# Nanobody variants against a putative pterin-4-alpha-carbinolamine dehydratase

The target is a putative pterin-4-alpha-carbinolamine dehydratase from Streptomycetaceae.

Target sequence: MTRVLGDAEIEDRMSGAEMRGWQREGSTLRRTVEAHDFPTVVRILEKIVVDTQKLNRCPDIDIRGGHVLHLTLHGDVGLTDVEVELAQRIELAAGSFVRGHA

Starting nanobody, numbered sequentially rather than by an antibody scheme: EVQLVESGGGVVQPGGSLRLSCAASGFTIEDYSMYWYRQAAGIERELIASIFANGMKLYVDSVKGRFTISRDNSENTMYLQMNSLRAEDTGLYYCASKNTEEIDADIFADYWGQGTLVTVSS

Computed backbone of the complex, before any changes:
């Protein structure tokens, strides 16, 4: 049974560096990633596909201008550890492409 | 032995439709990411559509709403349905796969087909 997180706990979890750039709106978490190009967006998403299968959760994905990736994670009745953990894993995948570029 | 064989290219009028096929052998396409690329004369190969192992599909803006990637797991074949074709869609169309099990590999695609030519002209 997945526990719904309280507002204070969510705020604490989101203060970490692994959640930089994520925004909370009620029971949703949103992230916008500006990649270099469309292939880079595909690389980011390919890295997280395993995590979406393991966690049985897939974000809503919208791509604008071919390289701007908008991700949204929805909680059912509220945000749980699953949404936060997936957001953290997504942030790690995006950062690895910034670092892998160097 | 992994092989990818494209078919379905041809000459069509602007506004027309084509369906490209990519028959795969040597691996199960359902388990891996598959891609369509195209290459116009004098231009580098462009990634235009992806279908991920979890079924998620992505398109570059220039084809979104007009092209649809899909797969038939029973035929081990990927498709690209191309509608509302334009002159700028002319080029060689390649299917490709990333069929290593290593998610963190830096290579987008391990295997490539030979390409099928699509010409859009009046």
């Amino acid at each position: 049974m997945t526990r719904v997180l309280g507002d204070a706990e969510i705020e604490d979890r989101m203060s970490g560096a692994e959640m930089r750039g994520w925004q909370r709106e009620g029971s949703t978490l949103r992230r916008t990633v500006e990649a270099h190009d469309f292939p880079t967006v595909v690389r980011i998403l390919e890295k997280i596909v395993v995590d979406t299968q393991k966690l049985n959760r897939c974000p809503d994905i919208d791509i604008r201008g071919g390289h701007v990736l908008h991700l949204t994670l929805h909680g059912d009745v509220g945000l749980t550890d699953v949404e936060v953990e997936l957001a953290q894993r997504i942030e790690l995948a995006a950062g690895s492409f910034v670092r892998g570029h160097a | 032995e992994v092989q990818l064989v494209e078919s379905g290219g041809g000459v069509v009028q602007p506004g027309g439709s084509l369906r490209l096929s990519c028959a795969a052998s040597g691996f199960t396409i359902e388990d891996y990411s598959m891609y369509w690329y195209r290459q116009a004369a004098g231009i580098e190969r462009e990634l235009i559509a992806s279908i991920f192992a979890n079924g998620m599909k992505l398109y570059v803006d220039s084809v979104k709403g007009r092209f649809t990637i899909s797969r038939d797991n029973s035929e081990n074949t990927m498709y690209l349905q191309m509608n509302s074709l334009r002159a700028e869609d002319t080029g060689l169309y390649y299917c490709a796969s990333k069929n290593t099990e290593e998610i963190d590999a830096d290579i987008f695609a391990d295997y490539w087909g030979q390409g099928t030519l699509v010409t859009v002209s009046s």

All structures and binding effects described here are computed predictions, not laboratory measurements.

## CDR2 and CDR3 along the target helix

The first candidate carries F52R in the binder's CDR2 and is predicted to weaken binding greatly. In the starting design, the F52 ring lies against target V42, L45 and V49, which form a nonpolar stripe along one face of a helix. With arginine, the binder cannot be placed reliably on the target, so there are no new contacts to interpret. A likely difficulty is that a charged group must give up water to lie on this stripe and gets little in return. The starting design remains the baseline, the best design so far, on which the next edit is made and against which it is judged.

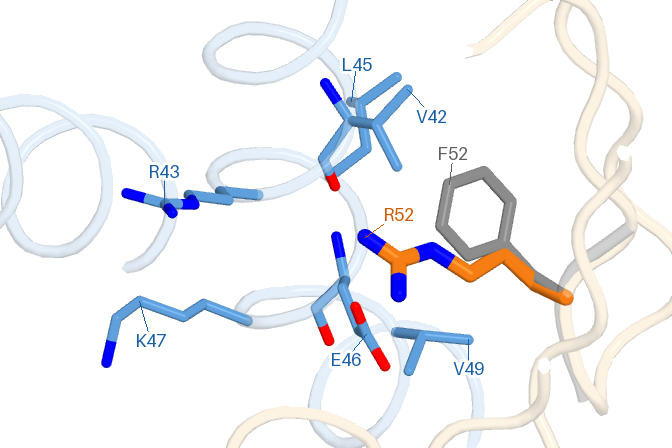
F52R overlaid on the baseline pose, with the old side chain in gray, the new one in orange and target V42, R43, L45, E46, K47 and V49 in blue. In every panel, a dashed line is a polar contact in that particular model; the discussion ignores those that don't recur across predictions.

I103Y, in CDR3, is predicted to strengthen binding. The isoleucine rests against target K47 and V50, whereas the tyrosine has no consistent partner on the target in this candidate. Its hydroxyl may suit a partly exposed site better than a purely nonpolar side chain does, but the contacts do not explain the gain. Y103 enters the baseline.

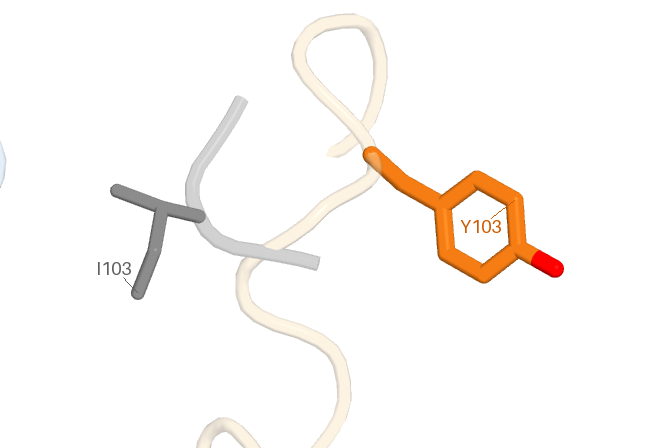
I103Y, with the previous binder overlaid on the new pose and no target residue near enough to draw.

Shortening a CDR2 side chain with L58V is predicted to strengthen binding greatly. In the baseline, leucine touches target F38, V42 and L45. Valine keeps F38 and meets I63, on a target strand. Elsewhere, some contacts seen in the starting design return: binder N54 hydrogen-bonds to target T52 and leans on Q53, and binder D61 meets target G65.

The smaller side chain may let the surrounding surface settle more closely while keeping this spot nonpolar. The effect of an edit can therefore extend well beyond its immediate neighbors. V58 is carried forward with Y103.

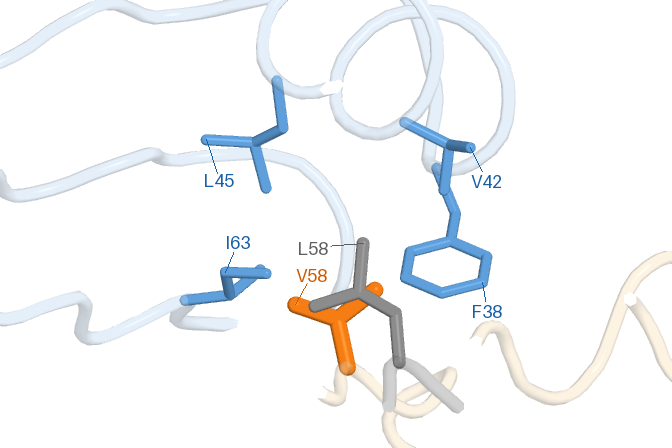
L58V beside target F38, V42, L45 and I63.

## CDR2 around target V49 and T52

With F52M, the prediction is a large weakening of binding. Methionine reaches the same target residues as the baseline's phenylalanine: V42, L45, E46 and V49. Farther away, binder K64 loses its salt bridge to target D62, binder F108 leaves target V42, and binder K98 comes close to the similarly charged target R43.

Having the same neighbors does not mean fitting equally well. A flexible chain probably supports the binder against the helix less well than a broad, rigid ring. F52 stays.

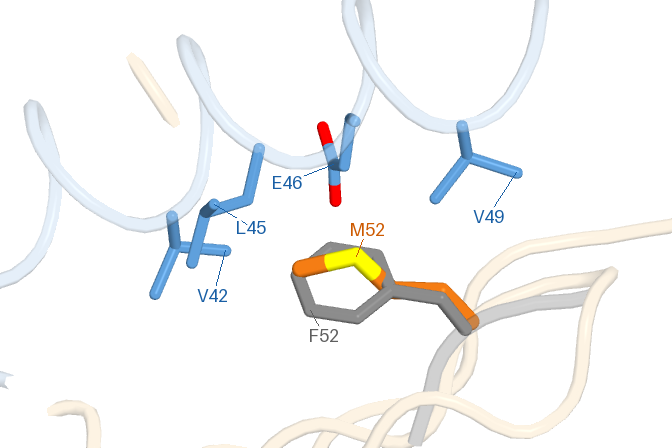
F52M against target V42, L45, E46 and V49.

The next candidate, N54S in CDR2, is predicted to weaken binding. Asparagine hydrogen-bonds to target T52 and rests on V49 and Q53, while serine only grazes V49 and Q53. Serine is polar too, but it seems too short to make the same bond. Binder V58 also trades target I63 for L45, binder M56 loses target L45, and the salt bridge from binder K64 to target D62 disappears. The baseline keeps N54.

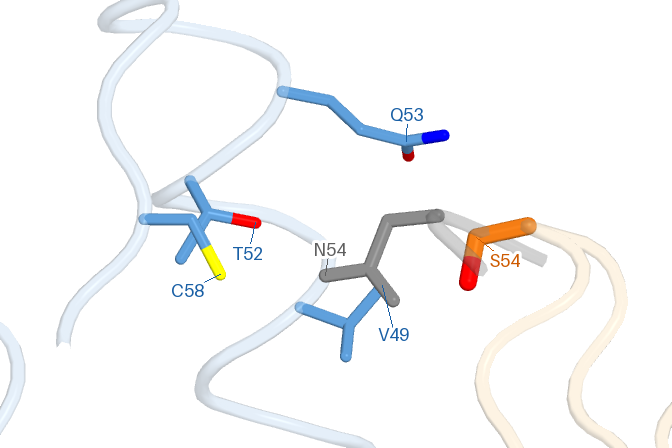
N54S with target V49, T52, Q53 and C58.

Introducing a negative charge through F52E is predicted to weaken binding severely. The baseline ring covers target V42, L45, E46 and V49, but the glutamate candidate yields no trustworthy arrangement of the complex. A carboxylate here would presumably be stranded on nonpolar side chains and repelled by target E46. The edit is dropped.

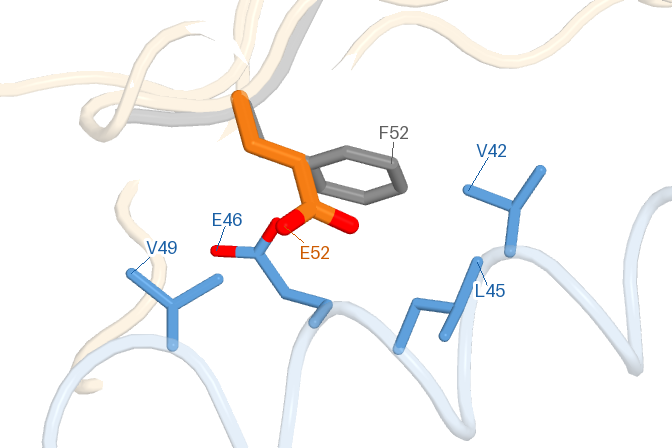
F52E overlaid on the baseline pose, with target V42, L45, E46 and V49.

F52R, now made on the baseline containing L58V/I103Y, is again predicted to weaken binding greatly. As before, a ring seated on the target helix gives way to a complex whose geometry is uncertain. Arginine could in principle pair with target E46, but that possibility evidently does not make up for the ring. Since both charges and nonpolar methionine fare poorly, this site appears to select for shape as well as hydrophobicity. The baseline is unchanged.

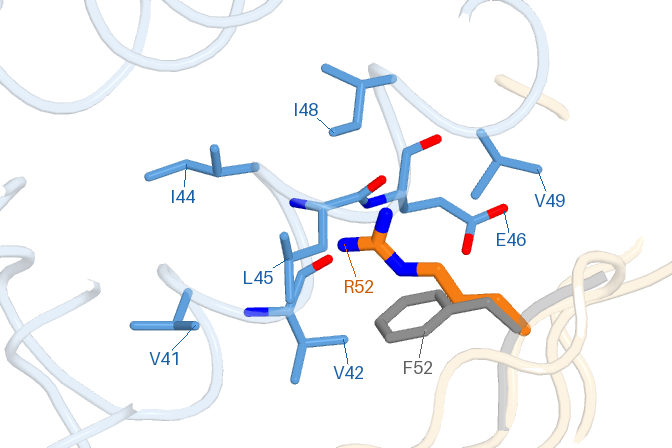
F52R overlaid on the baseline pose, among target residues including V42, L45, E46 and V49.

## CDR3 and CDR1 near target E46

Removing a hydroxyl from CDR3 with Y103F is predicted to leave binding about the same. In the current baseline the tyrosine leans on target E46, while phenylalanine finds no lasting contact. Neither the hydroxyl nor that contact seems to contribute much. With no advantage to the edit, Y103 remains.

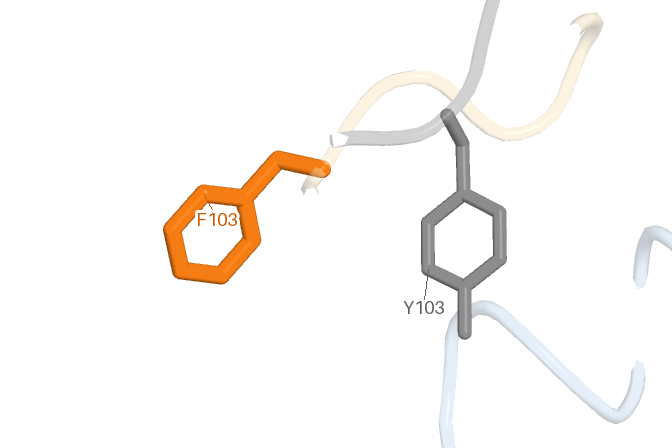
Y103F, with the previous binder overlaid on the new pose and no target residue within drawing range.

In CDR1, S33N is predicted to strengthen binding. Serine hydrogen-bonds to target E46, whereas asparagine merely brushes E46 and V49. However, binder K98 now forms a salt bridge with target E46, and binder M56 gains contact with target P59. In exchange, binder L47 loses target P39 and binder F108 loses target V42.

One plausible reading is that the target glutamate is better served by a charged partner than by the serine hydroxyl. Giving up a hydrogen bond can pay when the surrounding interactions rearrange favorably. N33 joins the baseline.

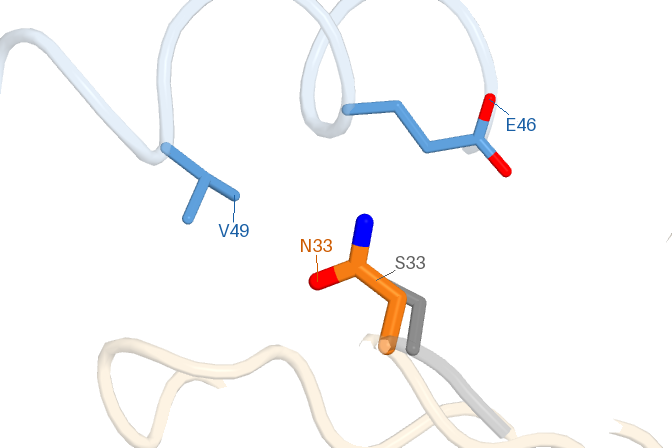
S33N next to target E46 and V49.

## CDR2 and CDR3 from target F38 to Q53

Y59M, in CDR2, makes essentially no difference to predicted binding. Tyrosine and methionine alike make only glancing contact with target F38. Although the adjacent binder residues V58 and V60 both press against that ring, position 59 seems to contribute little, a reminder that neighbors in sequence can have very different roles. Y59 is retained.

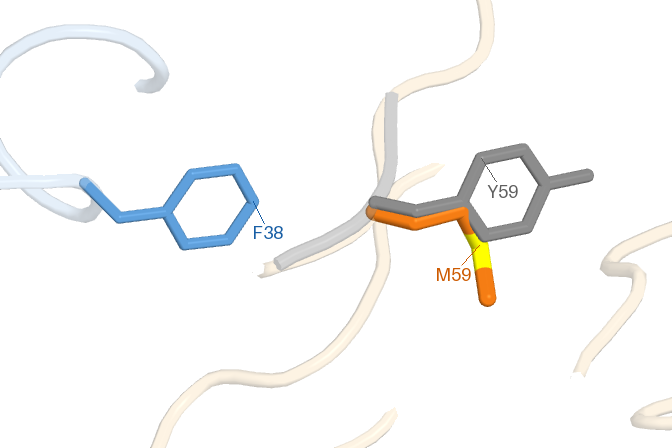
Y59M near target F38.

The N54L candidate is predicted to weaken binding greatly. In this baseline, asparagine touches target V49 and hydrogen-bonds to T52. Leucine lies against target T52 and Q53, but its side chain cannot form a hydrogen bond. Binder M56 also loses target P59, and binder K64 loses its salt bridge to target D62. Because leucine is roughly similar to asparagine in shape, the result suggests that the polar amide matters. N54 stays.

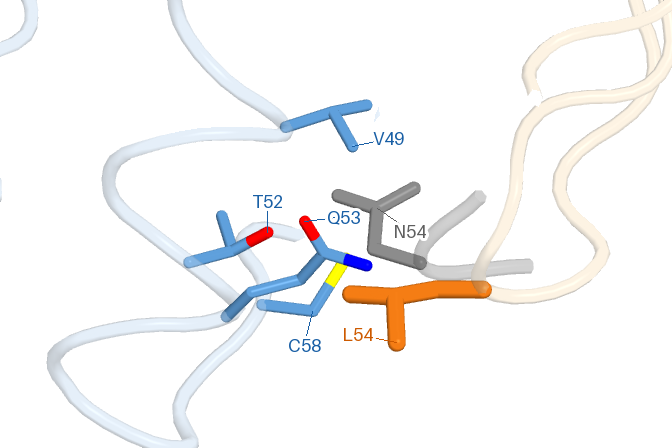
N54L among target V49, T52, Q53 and C58.

Placing an acid in CDR3 with Y103E is predicted to leave binding roughly unchanged. The baseline tyrosine now rests on target K47. Glutamate might be expected to pair with that lysine or with target R43, yet it holds no stable contact, and the hydrogen bond from the binder's A105 backbone to target R43 is lost. Position 103 is probably exposed enough to keep a charge in water. The baseline keeps tyrosine.

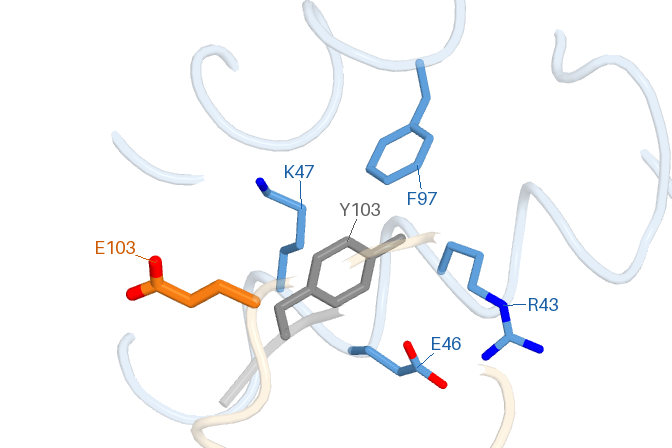
Y103E with target R43, E46, K47 and F97.

For N54H, binding is predicted to weaken sharply. Histidine keeps contact with target V49 and reaches C58, but it does not reproduce the hydrogen bond to T52. Binder M56 comes away from target C58 and P59, and binder K64 no longer pairs with target D62. The ring can donate and accept hydrogen bonds, so the problem is more likely geometry: it may present its polar atoms in unsuitable places and displace its neighbor. The edit is not kept.

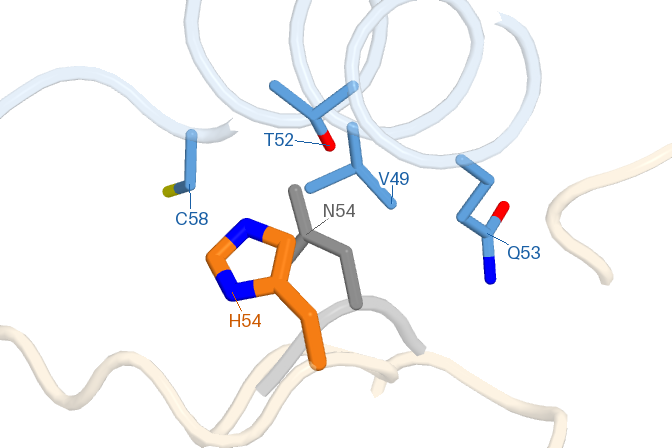
N54H beside target V49, T52, Q53 and C58.

N54S, repeated on the baseline that includes N33, is predicted to weaken binding greatly. Serine again lacks the bond to target T52 and only skims V49. Binder M56 loses target C58 and P59, and the bridge between binder K64 and target D62 breaks.

The penalty is larger than before, perhaps because this baseline's packing around binder M56 depends more on N54. Serine, leucine and histidine all lose both the T52 bond and the distant salt bridge, which suggests that asparagine helps position this whole stretch of the binder. It remains in the baseline.

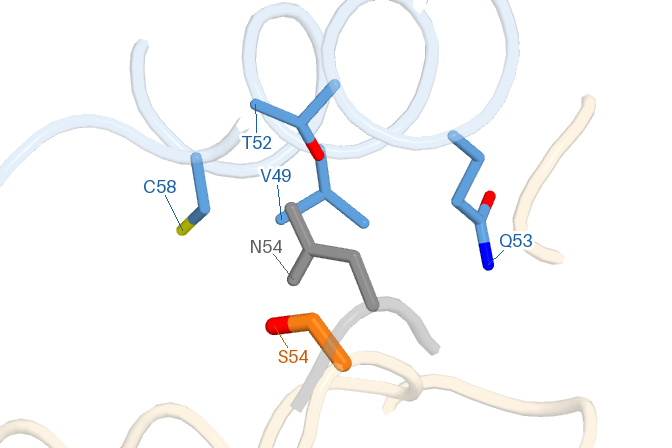
N54S in the N33 background, with target V49, T52, Q53 and C58.

## CDR1 at the helix and CDR2 at the neighboring loop

Enlarging the CDR1 side chain with N33Y is predicted to weaken binding by a wide margin. Where asparagine lightly touches target E46 and V49, tyrosine presses on E46 and hydrogen-bonds to its backbone. Binder Y103 also gains a hydrogen bond to target E46, and binder L47 regains target P39.

Against these gains, binder Y35 loses its packing against target V42, and binder N54 loses both target V49 and the bond to T52. The bulky ring may make its own contacts at the cost of pushing more valuable ones apart. N33 is retained.

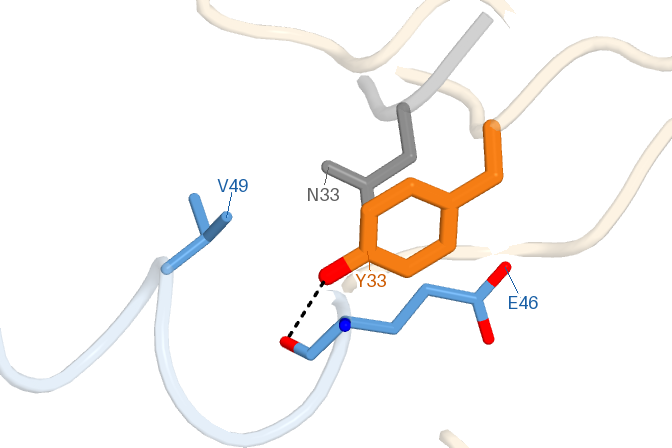
N33Y alongside target E46 and V49.

M56Q, in CDR2, is predicted to weaken binding greatly. Methionine nestles among target L45 on the helix, C58 and P59 in a loop, and I61 on a strand. With glutamine, the binder's placement is too uncertain to assign contacts. The side chains are similar in length, so the likely cost lies in burying a polar amide in a largely nonpolar recess. M56 stays.

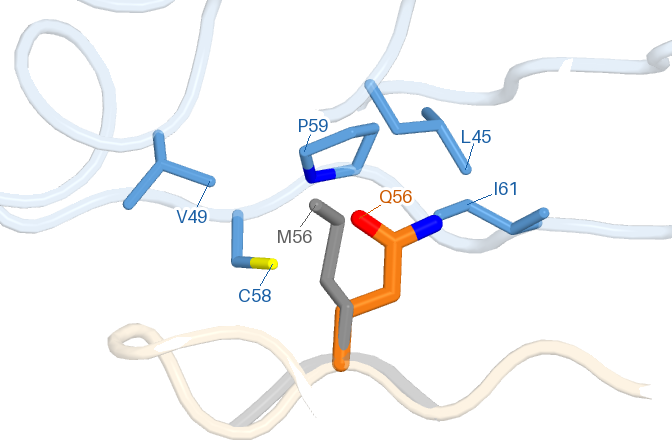
M56Q overlaid on the baseline pose, with target L45, V49, C58, P59 and I61.

## The whole interface

The best design overall carries S33N/L58V/I103Y. Together these edits are predicted to strengthen binding greatly over the start, and the interface is modelled with confidence.

Final sequence: EVQLVESGGGVVQPGGSLRLSCAASGFTIEDYNMYWYRQAAGIERELIASIFANGMKVYVDSVKGRFTISRDNSENTMYLQMNSLRAEDTGLYYCASKNTEEYDADIFADYWGQGTLVTVSS

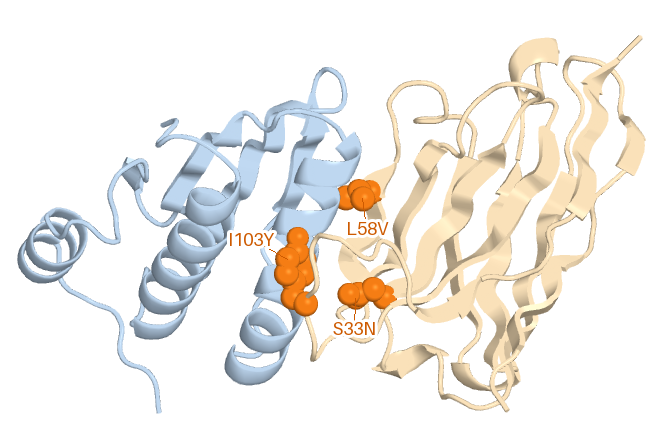
The final complex, with the target in pale blue, the binder in pale orange and the S33N/L58V/I103Y side chains as orange spheres.

The predictions favor a binder whose CDR2 covers the target's nonpolar surface with well-fitted side chains. That means an aromatic ring at binder position 52 over target V42, L45 and V49, methionine at 56 between the target's helix, loop and strand, and a compact valine at 58 against target F38 and I63. The binder's framework residues L47 and V60 extend this patch, though no edit tests them.

Around the patch, the predictions favor precisely placed polar groups, most clearly the amide of binder N54 at target T52. In the final model, binder Y35 and K98 engage target E46, and binder K64 pairs with target D62, though these positions are also untested. At binder position 33, asparagine does better than serine or tyrosine, apparently by accommodating that network. Binder positions 59 and 103 look more tolerant: methionine matches tyrosine at 59, and at 103 tyrosine improves on isoleucine but does about as well as phenylalanine or glutamate.

On the binder, the predictions argue against a charge or a flexible chain at 52, a polar amide at 56, the longer leucine at 58, a bulky ring at 33, and any replacement at 54 that gives up the hydrogen bond to target T52.